Substitutions in a minibinder against the Bacillota pathogenicity locus protein

Target sequence, possibly a single domain of the protein: MSDLRNVPGIGAKKEQELMEMGYDSLESLKSADPDELYFRACMKESCQLDKCVLYAFRCAVAYANDPDPDPTKYRWWYFCDKDQTKKEGKAK

Starting binder sequence: MSELRRRFLETLERLERMMEEYADLVEEGHREIVSAMISFVRGEDPGTRFDFDDDDYLRDHIDFLRYVIEEIREARRRRNQ

Predicted structure:
């Protein structure tokens, strides 16, 4: 049993996926790129996975990099793509 | 049909009606997922795979849909202040 399970929403399936990609601990996950994790998962399944998978990987990497994580702040839908036009303004 | 699937479909239908008026109040990444789920239940190509037979997946996405409904409701309340 790995400490990957400490991340809210990471169950046995997601734990196994991460371990198969070479990430067997939160320490090893700190340096992972969530976009690459998502791409590799999609290649393994030969299909485009629901984007919640990408956001769950973002959540897990962020959790791994937090020295004192509050689990209530780690839900995958908090790590979604944001509307960049609204935040950056039109000219930028 | 399972109770979880019925609850998911009811929650998605509620959000779909709200999105007709309030889609701009929803984060881009959330809109993308919701739109794909709506396409899926309509028998259209969602462009992604859904694990609709997985009860944990269904429960997780019901929670997500409820969060998006509340996201819209909160944004509307702020507008009325």
């Amino acid at each position: 049993m790995s400490d990957l399970r400490n991340v809210p929403g990471i169950g046995a399936k997601k734990e196994q996926e991460l371990m198969e990609m070479g990430y067997d601990s939160l320490e090893s996950l700190k340096s992972a790129d969530p976009d690459e994790l998502y791409f590799r998962a999609c290649m393994k399944e030969s299909c485009q996975l629901d984007k919640c998978v990408l956001y769950a990987f973002r959540c897990a990497v962020a959790y791994a990099n937090d020295p004192d994580p509050d689990p209530t702040k780690y839900r995958w839908w908090y790590f979604c793509d944001k509307d960049q036009t609204k935040k950056e303004g039109k000219a930028k | 049909m399972s109770e979880l699937r019925r609850r998911f479909l009811e929650t998605l239908e509620r959000l779909e009606r709200m999105m007709e008026e309030y889609a701009d109040l929803v984060e881009e990444g959330h809109r993308e997922i919701v739109s794909a789920m709506i396409s899926f239940v309509r028998g259209e190509d969602p462009g992604t795979r859904f694990d609709f037979d997985d009860d944990d997946y269904l429960r997780d996405h019901i929670d997500f849909l409820r969060y998006v409904i509340e996201e819209i409701r909160e944004a509307r309340r702020r507008r009325n202040q």

The structures and binding effects described here, however plausible, are computed predictions and have not been measured.

The first variant combines three binder substitutions: His30Tyr, Phe50Tyr and Asp60Ser. In the second helix, His30 rests against target Trp77 and Cys80 and hydrogen-bonds to that tryptophan's backbone. Loop residue Phe50 touches target Asp50, and Asp60, in the third helix, hydrogen-bonds to target Trp76. Introducing the three is predicted to raise binding, and this variant becomes the parent, the design on which further substitutions are made. Both tyrosines keep their predecessors' packing, although Tyr30 lacks the hydrogen bond, and Ser60 only grazes target Trp76 and Trp77. Binder Arg49 gains a backbone hydrogen bond with target Asp50. Removing a charge beside the tryptophans may help, but no single substitution can be credited.

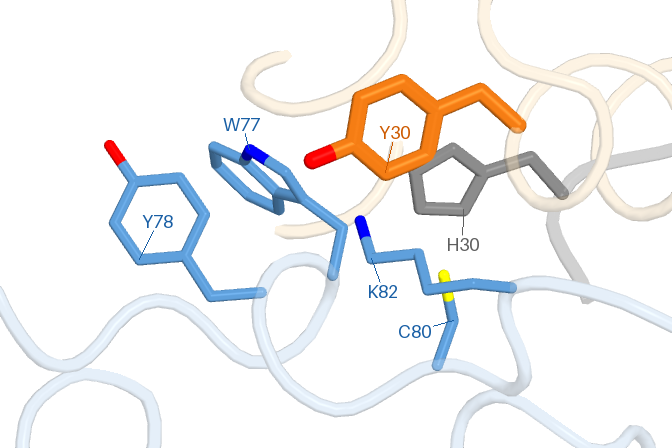
His30Tyr beside target Trp77, Tyr78, Cys80 and Lys82, with the old side chain gray, the new one orange and target residues blue. Throughout, dashed lines are the polar contacts of just the one model drawn; some don't hold up in repeat predictions, and the text doesn't count them.

Next come Tyr30Phe, Gly47Ala and Asp51Ala. Tyr30 lies against target Trp77 and Cys80, Gly47 brushes target Gln48, and Asp51, in the loop, forms a salt bridge with target Lys13. Carrying these, the binder forms a weaker predicted interaction than the parent, which is retained. Phe30 keeps the packing and also reaches target Lys82, while Ala47 remains marginal. Alanine cannot pair with a lysine, so the lost salt bridge is the likeliest cost.

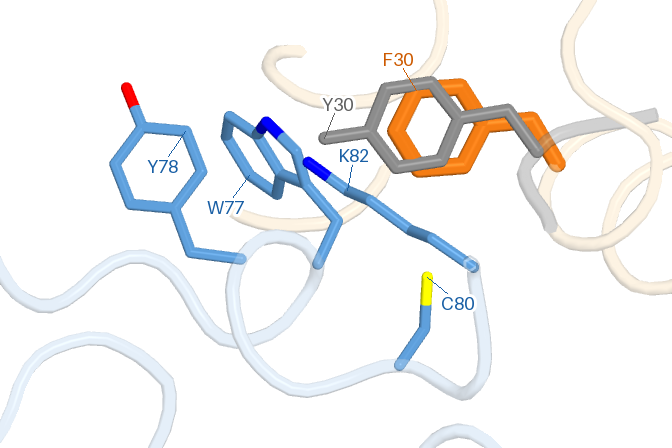
Tyr30Phe with target Trp77, Tyr78, Cys80 and Lys82.

Gly47Pro, Ser60Lys and Phe64Trp replace two lightly engaged residues and a third-helix phenylalanine that sits against target Trp76 and Trp77. Basically, the combination pushes predicted binding far downward, and it is dropped. No reliable bound arrangement emerges, so new contacts cannot be assigned. Larger side chains may crowd the tryptophans, or proline may distort the loop.

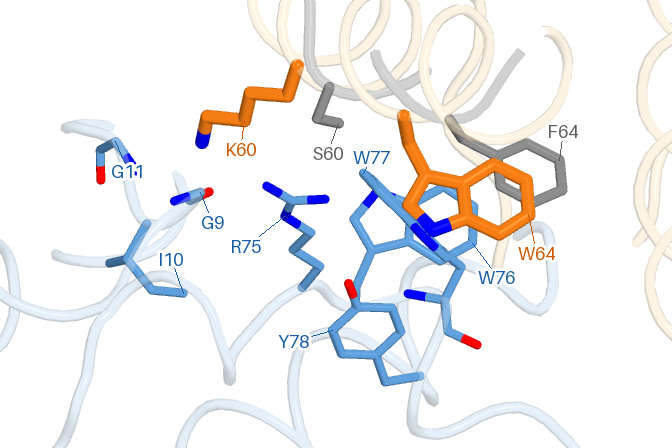
Phe64Trp and Ser60Lys, overlaid on the parent's pose, with target Arg75, Trp76, Trp77 and Tyr78.

Tyr30His and Tyr50Phe restore two starting residues, at positions facing target Trp77, Cys80 and Asp50. They come with Tyr67His, which replaces a third-helix ring lying on target Trp77 and Tyr78. The set seems to diminish computed affinity and is not kept. All three residues retain their packing partners, and His30 regains its hydrogen bond, though binder Ile33 leaves target Cys80. The smaller histidine rings may cover the aromatic surface less well.

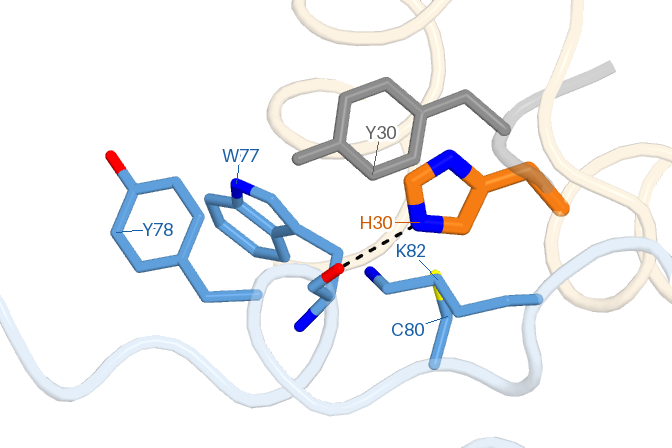
Tyr30His with target Trp77, Tyr78, Cys80 and Lys82.

Another variant joins Ile33Leu and Met37His to Tyr50Phe. Ile33 nestles against target Tyr55, Trp76 and Cys80, Met37 skims target Cys52, and Tyr50 touches target Asp50. This variant's predicted grip is much looser than before, so the parent stands. Leu33 keeps the two aromatic partners but misses the cysteine, His37 makes little contact, and Phe50 packs as tyrosine did. Isoleucine's branching may fit this site better, although such modest contact changes hardly explain so large a loss.

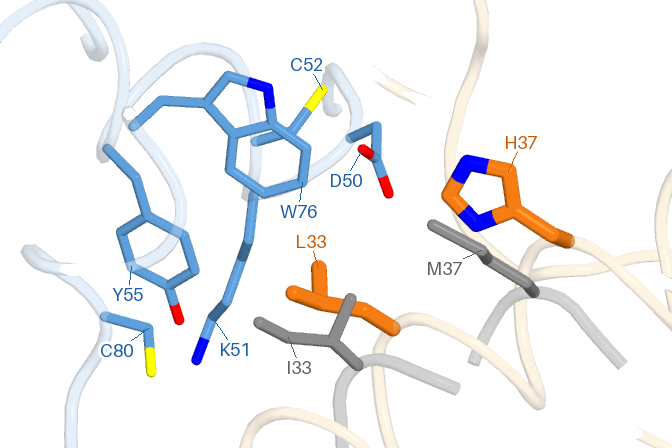
Ile33Leu and Met37His with target Asp50, Cys52, Tyr55, Trp76 and Cys80.

Ser60Asn, Phe64Ser and Tyr67Gly alter the face of the third helix that meets target Trp76, Trp77 and Tyr78, mostly through the rings at 64 and 67. Introducing them is expected to lower binding sharply, and they are discarded. The binder has no dependable position on the target. Removing both rings probably strips away much of the hydrophobic contact, and glycine also tends to destabilize helices.

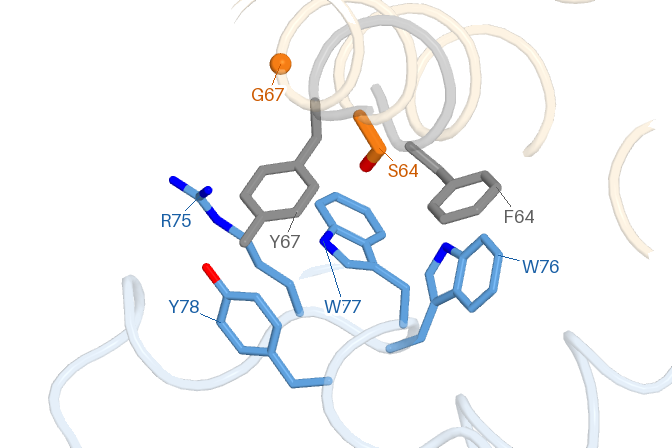
Phe64Ser and Tyr67Gly, overlaid on the parent's pose, with target Arg75, Trp76, Trp77 and Tyr78.

Gly29Ser, Glu32Arg and His61Leu follow. Gly29 grazes target Cys80 and Asp81, Glu32 has no lasting contact, and His61, in the third helix, touches target Cys52. With these substitutions, the modelled interaction is stronger than the parent's, and this variant becomes the new parent. Ser29 meets target Lys82, Arg32 hydrogen-bonds to the backbone of target Asp81, and Leu61 contacts both target Cys52 and Trp76. Elsewhere, binder Asp54 pairs with target Lys14, and binder Tyr57 packs against target Val53 and hydrogen-bonds to its backbone. Leucine plausibly suits its nonpolar neighbors, and arginine an acidic stretch of the target, but their contributions cannot be separated.

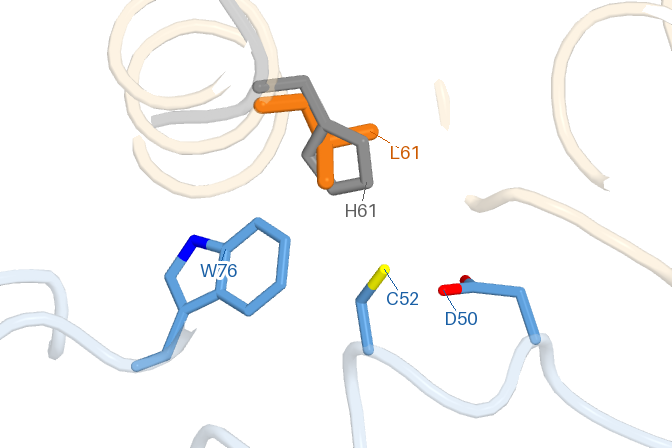
His61Leu with target Asp50, Cys52 and Trp76.

Met1Pro and Glu21Arg change residues with no persistent target contact, while Thr48Val changes a loop residue resting on target Asp50. In essence, predicted binding moves neither up nor down, and the parent is kept. Positions 1 and 21 remain uninvolved, and Val48 touches the same aspartate. Valine resembles threonine in shape, suggesting that the hydroxyl is dispensable here.

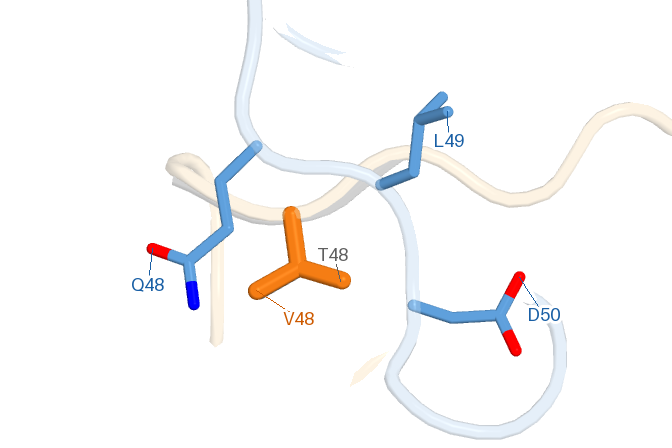
Thr48Val with target Gln48, Leu49 and Asp50.

The next substitutions are Glu27Thr, Glu28Arg and Arg49Tyr. Glu27 forms a salt bridge with target Lys82, and Glu28 sits near the like charge of target Asp83. Arg49 touches target Cys47 and makes backbone-to-backbone hydrogen bonds with target Gln48 and Asp50. The trio seems to leave computed affinity about intact and is not adopted. Thr27 loses the bridge, Arg28 contacts target Asp83, and Tyr49 preserves its predecessor's contacts while adding target Leu49. Gains and losses may cancel, and backbone hydrogen bonds need not depend on a particular side chain.

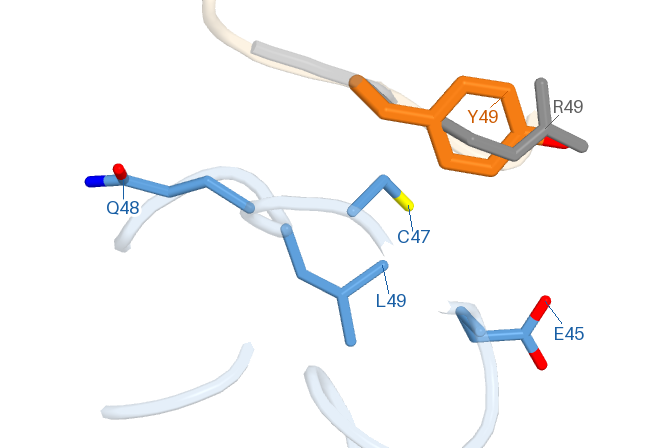
Arg49Tyr with target Glu45, Cys47, Gln48 and Leu49.

Tyr57Phe, Leu61Ala and Tyr67Arg all lie in the third helix. Tyr57 hydrogen-bonds to target Asp50 and the backbone of target Val53, Leu61 touches target Cys52 and Trp76, and Tyr67 covers target Trp77 and Tyr78. The variant's predicted hold is far looser than before, and it is set aside. No trustworthy complex is obtained. Losing a hydroxyl, a nonpolar filling and an aromatic ring together probably weakens several anchors at once.

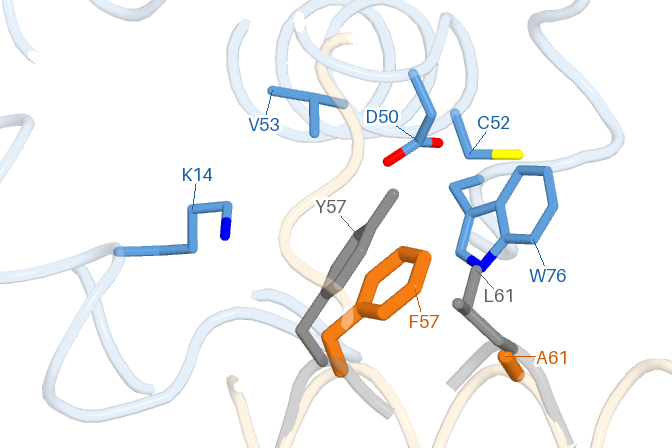
Tyr57Phe and Leu61Ala, overlaid on the parent's pose, with target Lys14, Asp50, Cys52, Val53 and Trp76.

Glu28Tyr, Tyr30Lys and Phe64Tyr replace the acid near target Asp83, the ring on target Trp77 and Cys80, and the ring on target Trp76 and Trp77. Introducing these is predicted to lower binding, leaving the parent in place. Tyr64 still meets both tryptophans and Tyr28 makes little contact, but Lys30 finds no stable partner. The salt bridge from binder Glu27 and a hydrogen bond from binder Ser60 also disappear. A flexible, charged lysine is probably a poor replacement for the ring at 30.

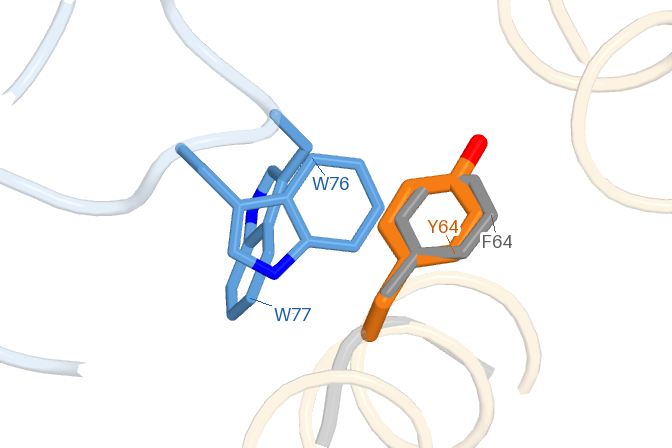
Phe64Tyr with target Trp76 and Trp77.

In the variant with Glu28Pro, Gly47Phe and Leu58Val, the outgoing residues do little packing: Glu28 lies near target Asp83, Gly47 brushes target Gln48, and Leu58 has no regular partner. Carrying these, the binder forms a predicted interaction that roughly matches that of the parent, which is retained. Pro28 and Val58 make no sustained contact, and even the bulky Phe47 only skims the glutamine. These positions appear peripheral, and removing the like charge brings no evident net benefit.

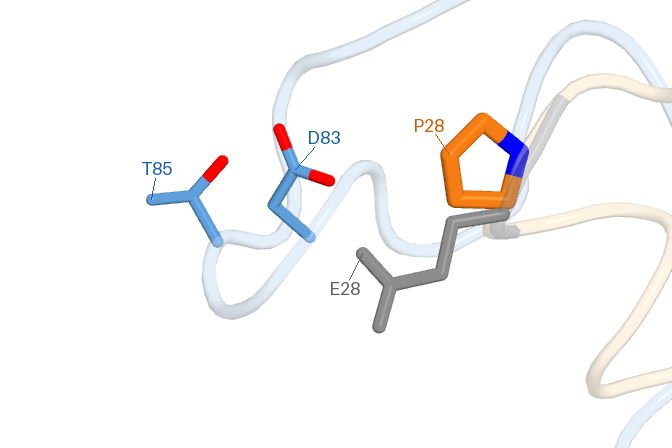
Glu28Pro with target Asp83 and Thr85.

Glu28Pro then recurs with Tyr30Lys and Tyr50Phe, altering the residues beside target Asp83, against target Trp77 and Cys80, and against target Asp50. Basically, this pushes computed binding steeply downward, and the variant is dropped. Lys30 scarcely reaches target Trp77, and binder Glu27 and Ser29 lose their contacts with target Lys82. Since Pro28 was tolerated earlier, suspicion falls on the other two. Phe50 still packs, yet it has now appeared in three weakened variants, so the tyrosine hydroxyl may matter in a way the contacts do not reveal.

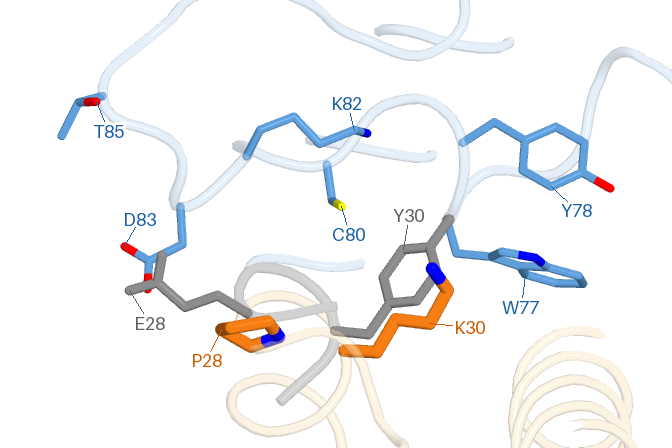
Tyr30Lys and Glu28Pro with target Trp77, Tyr78, Cys80, Lys82 and Asp83.

Arg49Leu, Asp51Leu and Leu61His affect the loop's backbone pairing with target Gln48 and Asp50, its salt bridge with target Lys13, and the packing against target Cys52 and Trp76. Together they seem to diminish predicted affinity greatly and are not kept. Neither new leucine holds a target contact, His61 touches only the tryptophan, and binder Asp54 loses its bridge to target Lys14. The loop appears to disengage, perhaps partly because a charge anchor is gone.

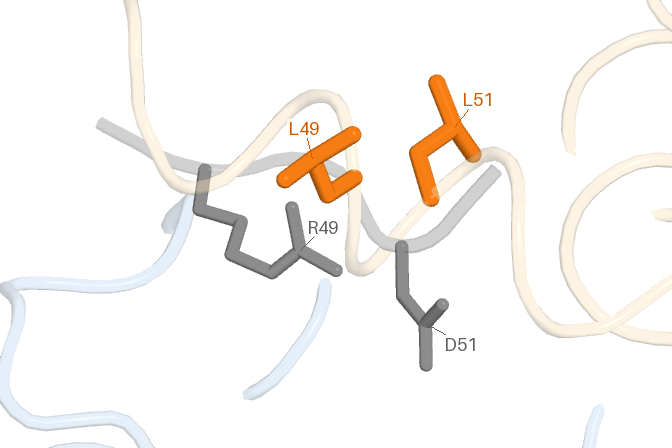
Arg49Leu and Asp51Leu, with the parent binder overlaid on the variant's pose.

Glu28Met, Asp51His and Leu61Tyr replace the acids near target Asp83 and Lys13 and the leucine against target Cys52 and Trp76. This variant's modelled grip is looser than before, so the parent remains. Met28 has no steady partner, and His51 makes no salt bridge. Tyr61 keeps the cysteine and hydrogen-bonds to target Asp50 but leaves the tryptophan, while binder Tyr57 loses both hydrogen bonds and binder Asp54 its bridge. The larger ring may displace neighboring contacts, compounding the lost charge.

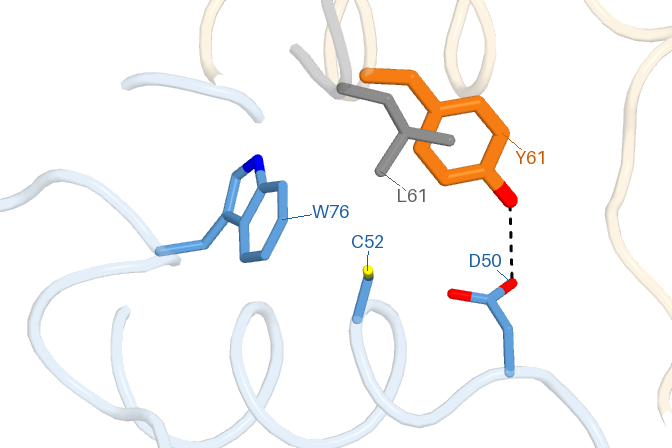
Leu61Tyr with target Asp50, Cys52 and Trp76.

Glu28Asp, Thr48Val and Phe64His change the residues facing target Asp83, target Asp50, and target Trp76 and Trp77, respectively. Introducing them is expected to lower binding severely, and they are discarded. The complex cannot be modelled with confidence. Val48 was tolerated before and position 28 accepts varied residues, which points to His64, probably too small and polar for the tryptophan pair.

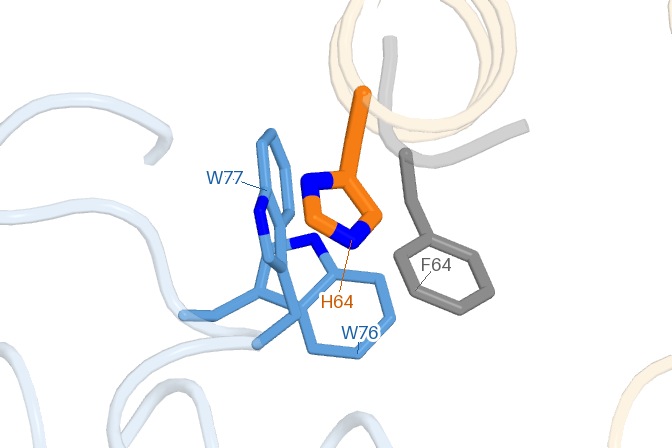
Phe64His, overlaid on the parent's pose, with target Trp76 and Trp77.

Glu27Asp and Asp51Thr alter the salt-bridge partners of target Lys82 and Lys13, and Tyr57Asp replaces the ring that engages target Asp50 and Val53. With these, the predicted interaction is weaker than that of the parent, which is kept. The shorter Asp27 hardly reaches its lysine, and Thr51 hydrogen-bonds to target Lys13 without a charge. Asp57 pairs with target Lys14, but binder Asp54 loses that pairing. The new polar contacts apparently fail to repay the lost bridges and tyrosine contacts.

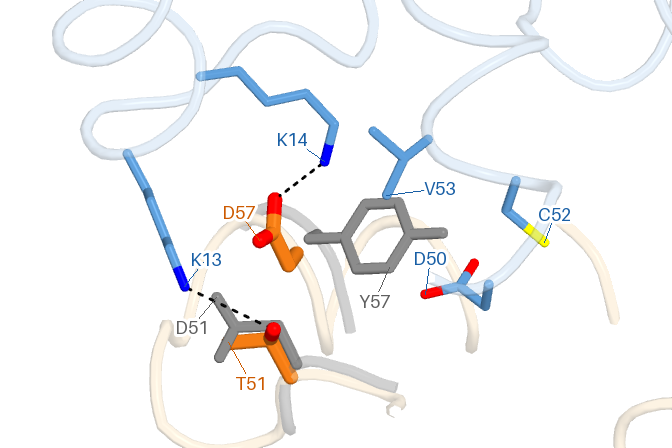
Tyr57Asp and Asp51Thr with target Lys13, Lys14, Asp50, Cys52 and Val53.

The best design overall carries Gly29Ser, His30Tyr, Glu32Arg, Phe50Tyr, Asp60Ser and His61Leu. It is predicted to bind far better than the starting binder, with a confidently modelled interface.

Final binder sequence: MSELRRRFLETLERLERMMEEYADLVEESYRRIVSAMISFVRGEDPGTRYDFDDDDYLRSLIDFLRYVIEEIREARRRRNQ

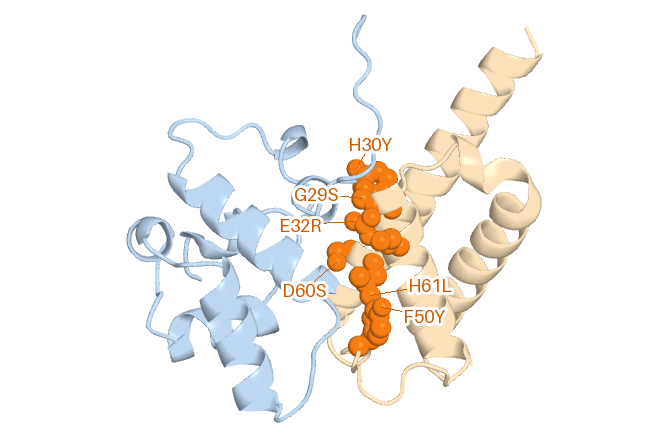
The final complex, with the target pale blue, the binder pale orange and side chains that differ from the start as orange spheres.

The predictions favor a binder that covers the target's Trp76, Trp77, Tyr78 and neighboring cysteines with well-fitted hydrophobic side chains: tyrosine at binder positions 30 and 67, isoleucine at 33, leucine at 61 and phenylalanine at 64, with a small serine at 60. Around this core, they favor binder Tyr50 and Tyr57 beside target Asp50, a loop whose backbone pairs with the target at binder position 49, and binder Asp51 and Asp54 opposite target Lys13 and Lys14. Binder Glu27, Ser29 and Arg32 add contacts with target Asp81 and Lys82. Binder positions 1, 21, 28, 47, 48 and 58 tolerate at least some change.

The predictions disfavor lysine at binder position 30, small or polar residues at 64 and 67, much smaller or larger residues at 61, and loss of the charge at 51 or the tyrosines at 50 and 57. Because every variant changes several residues at once, each of these preferences remains an inference.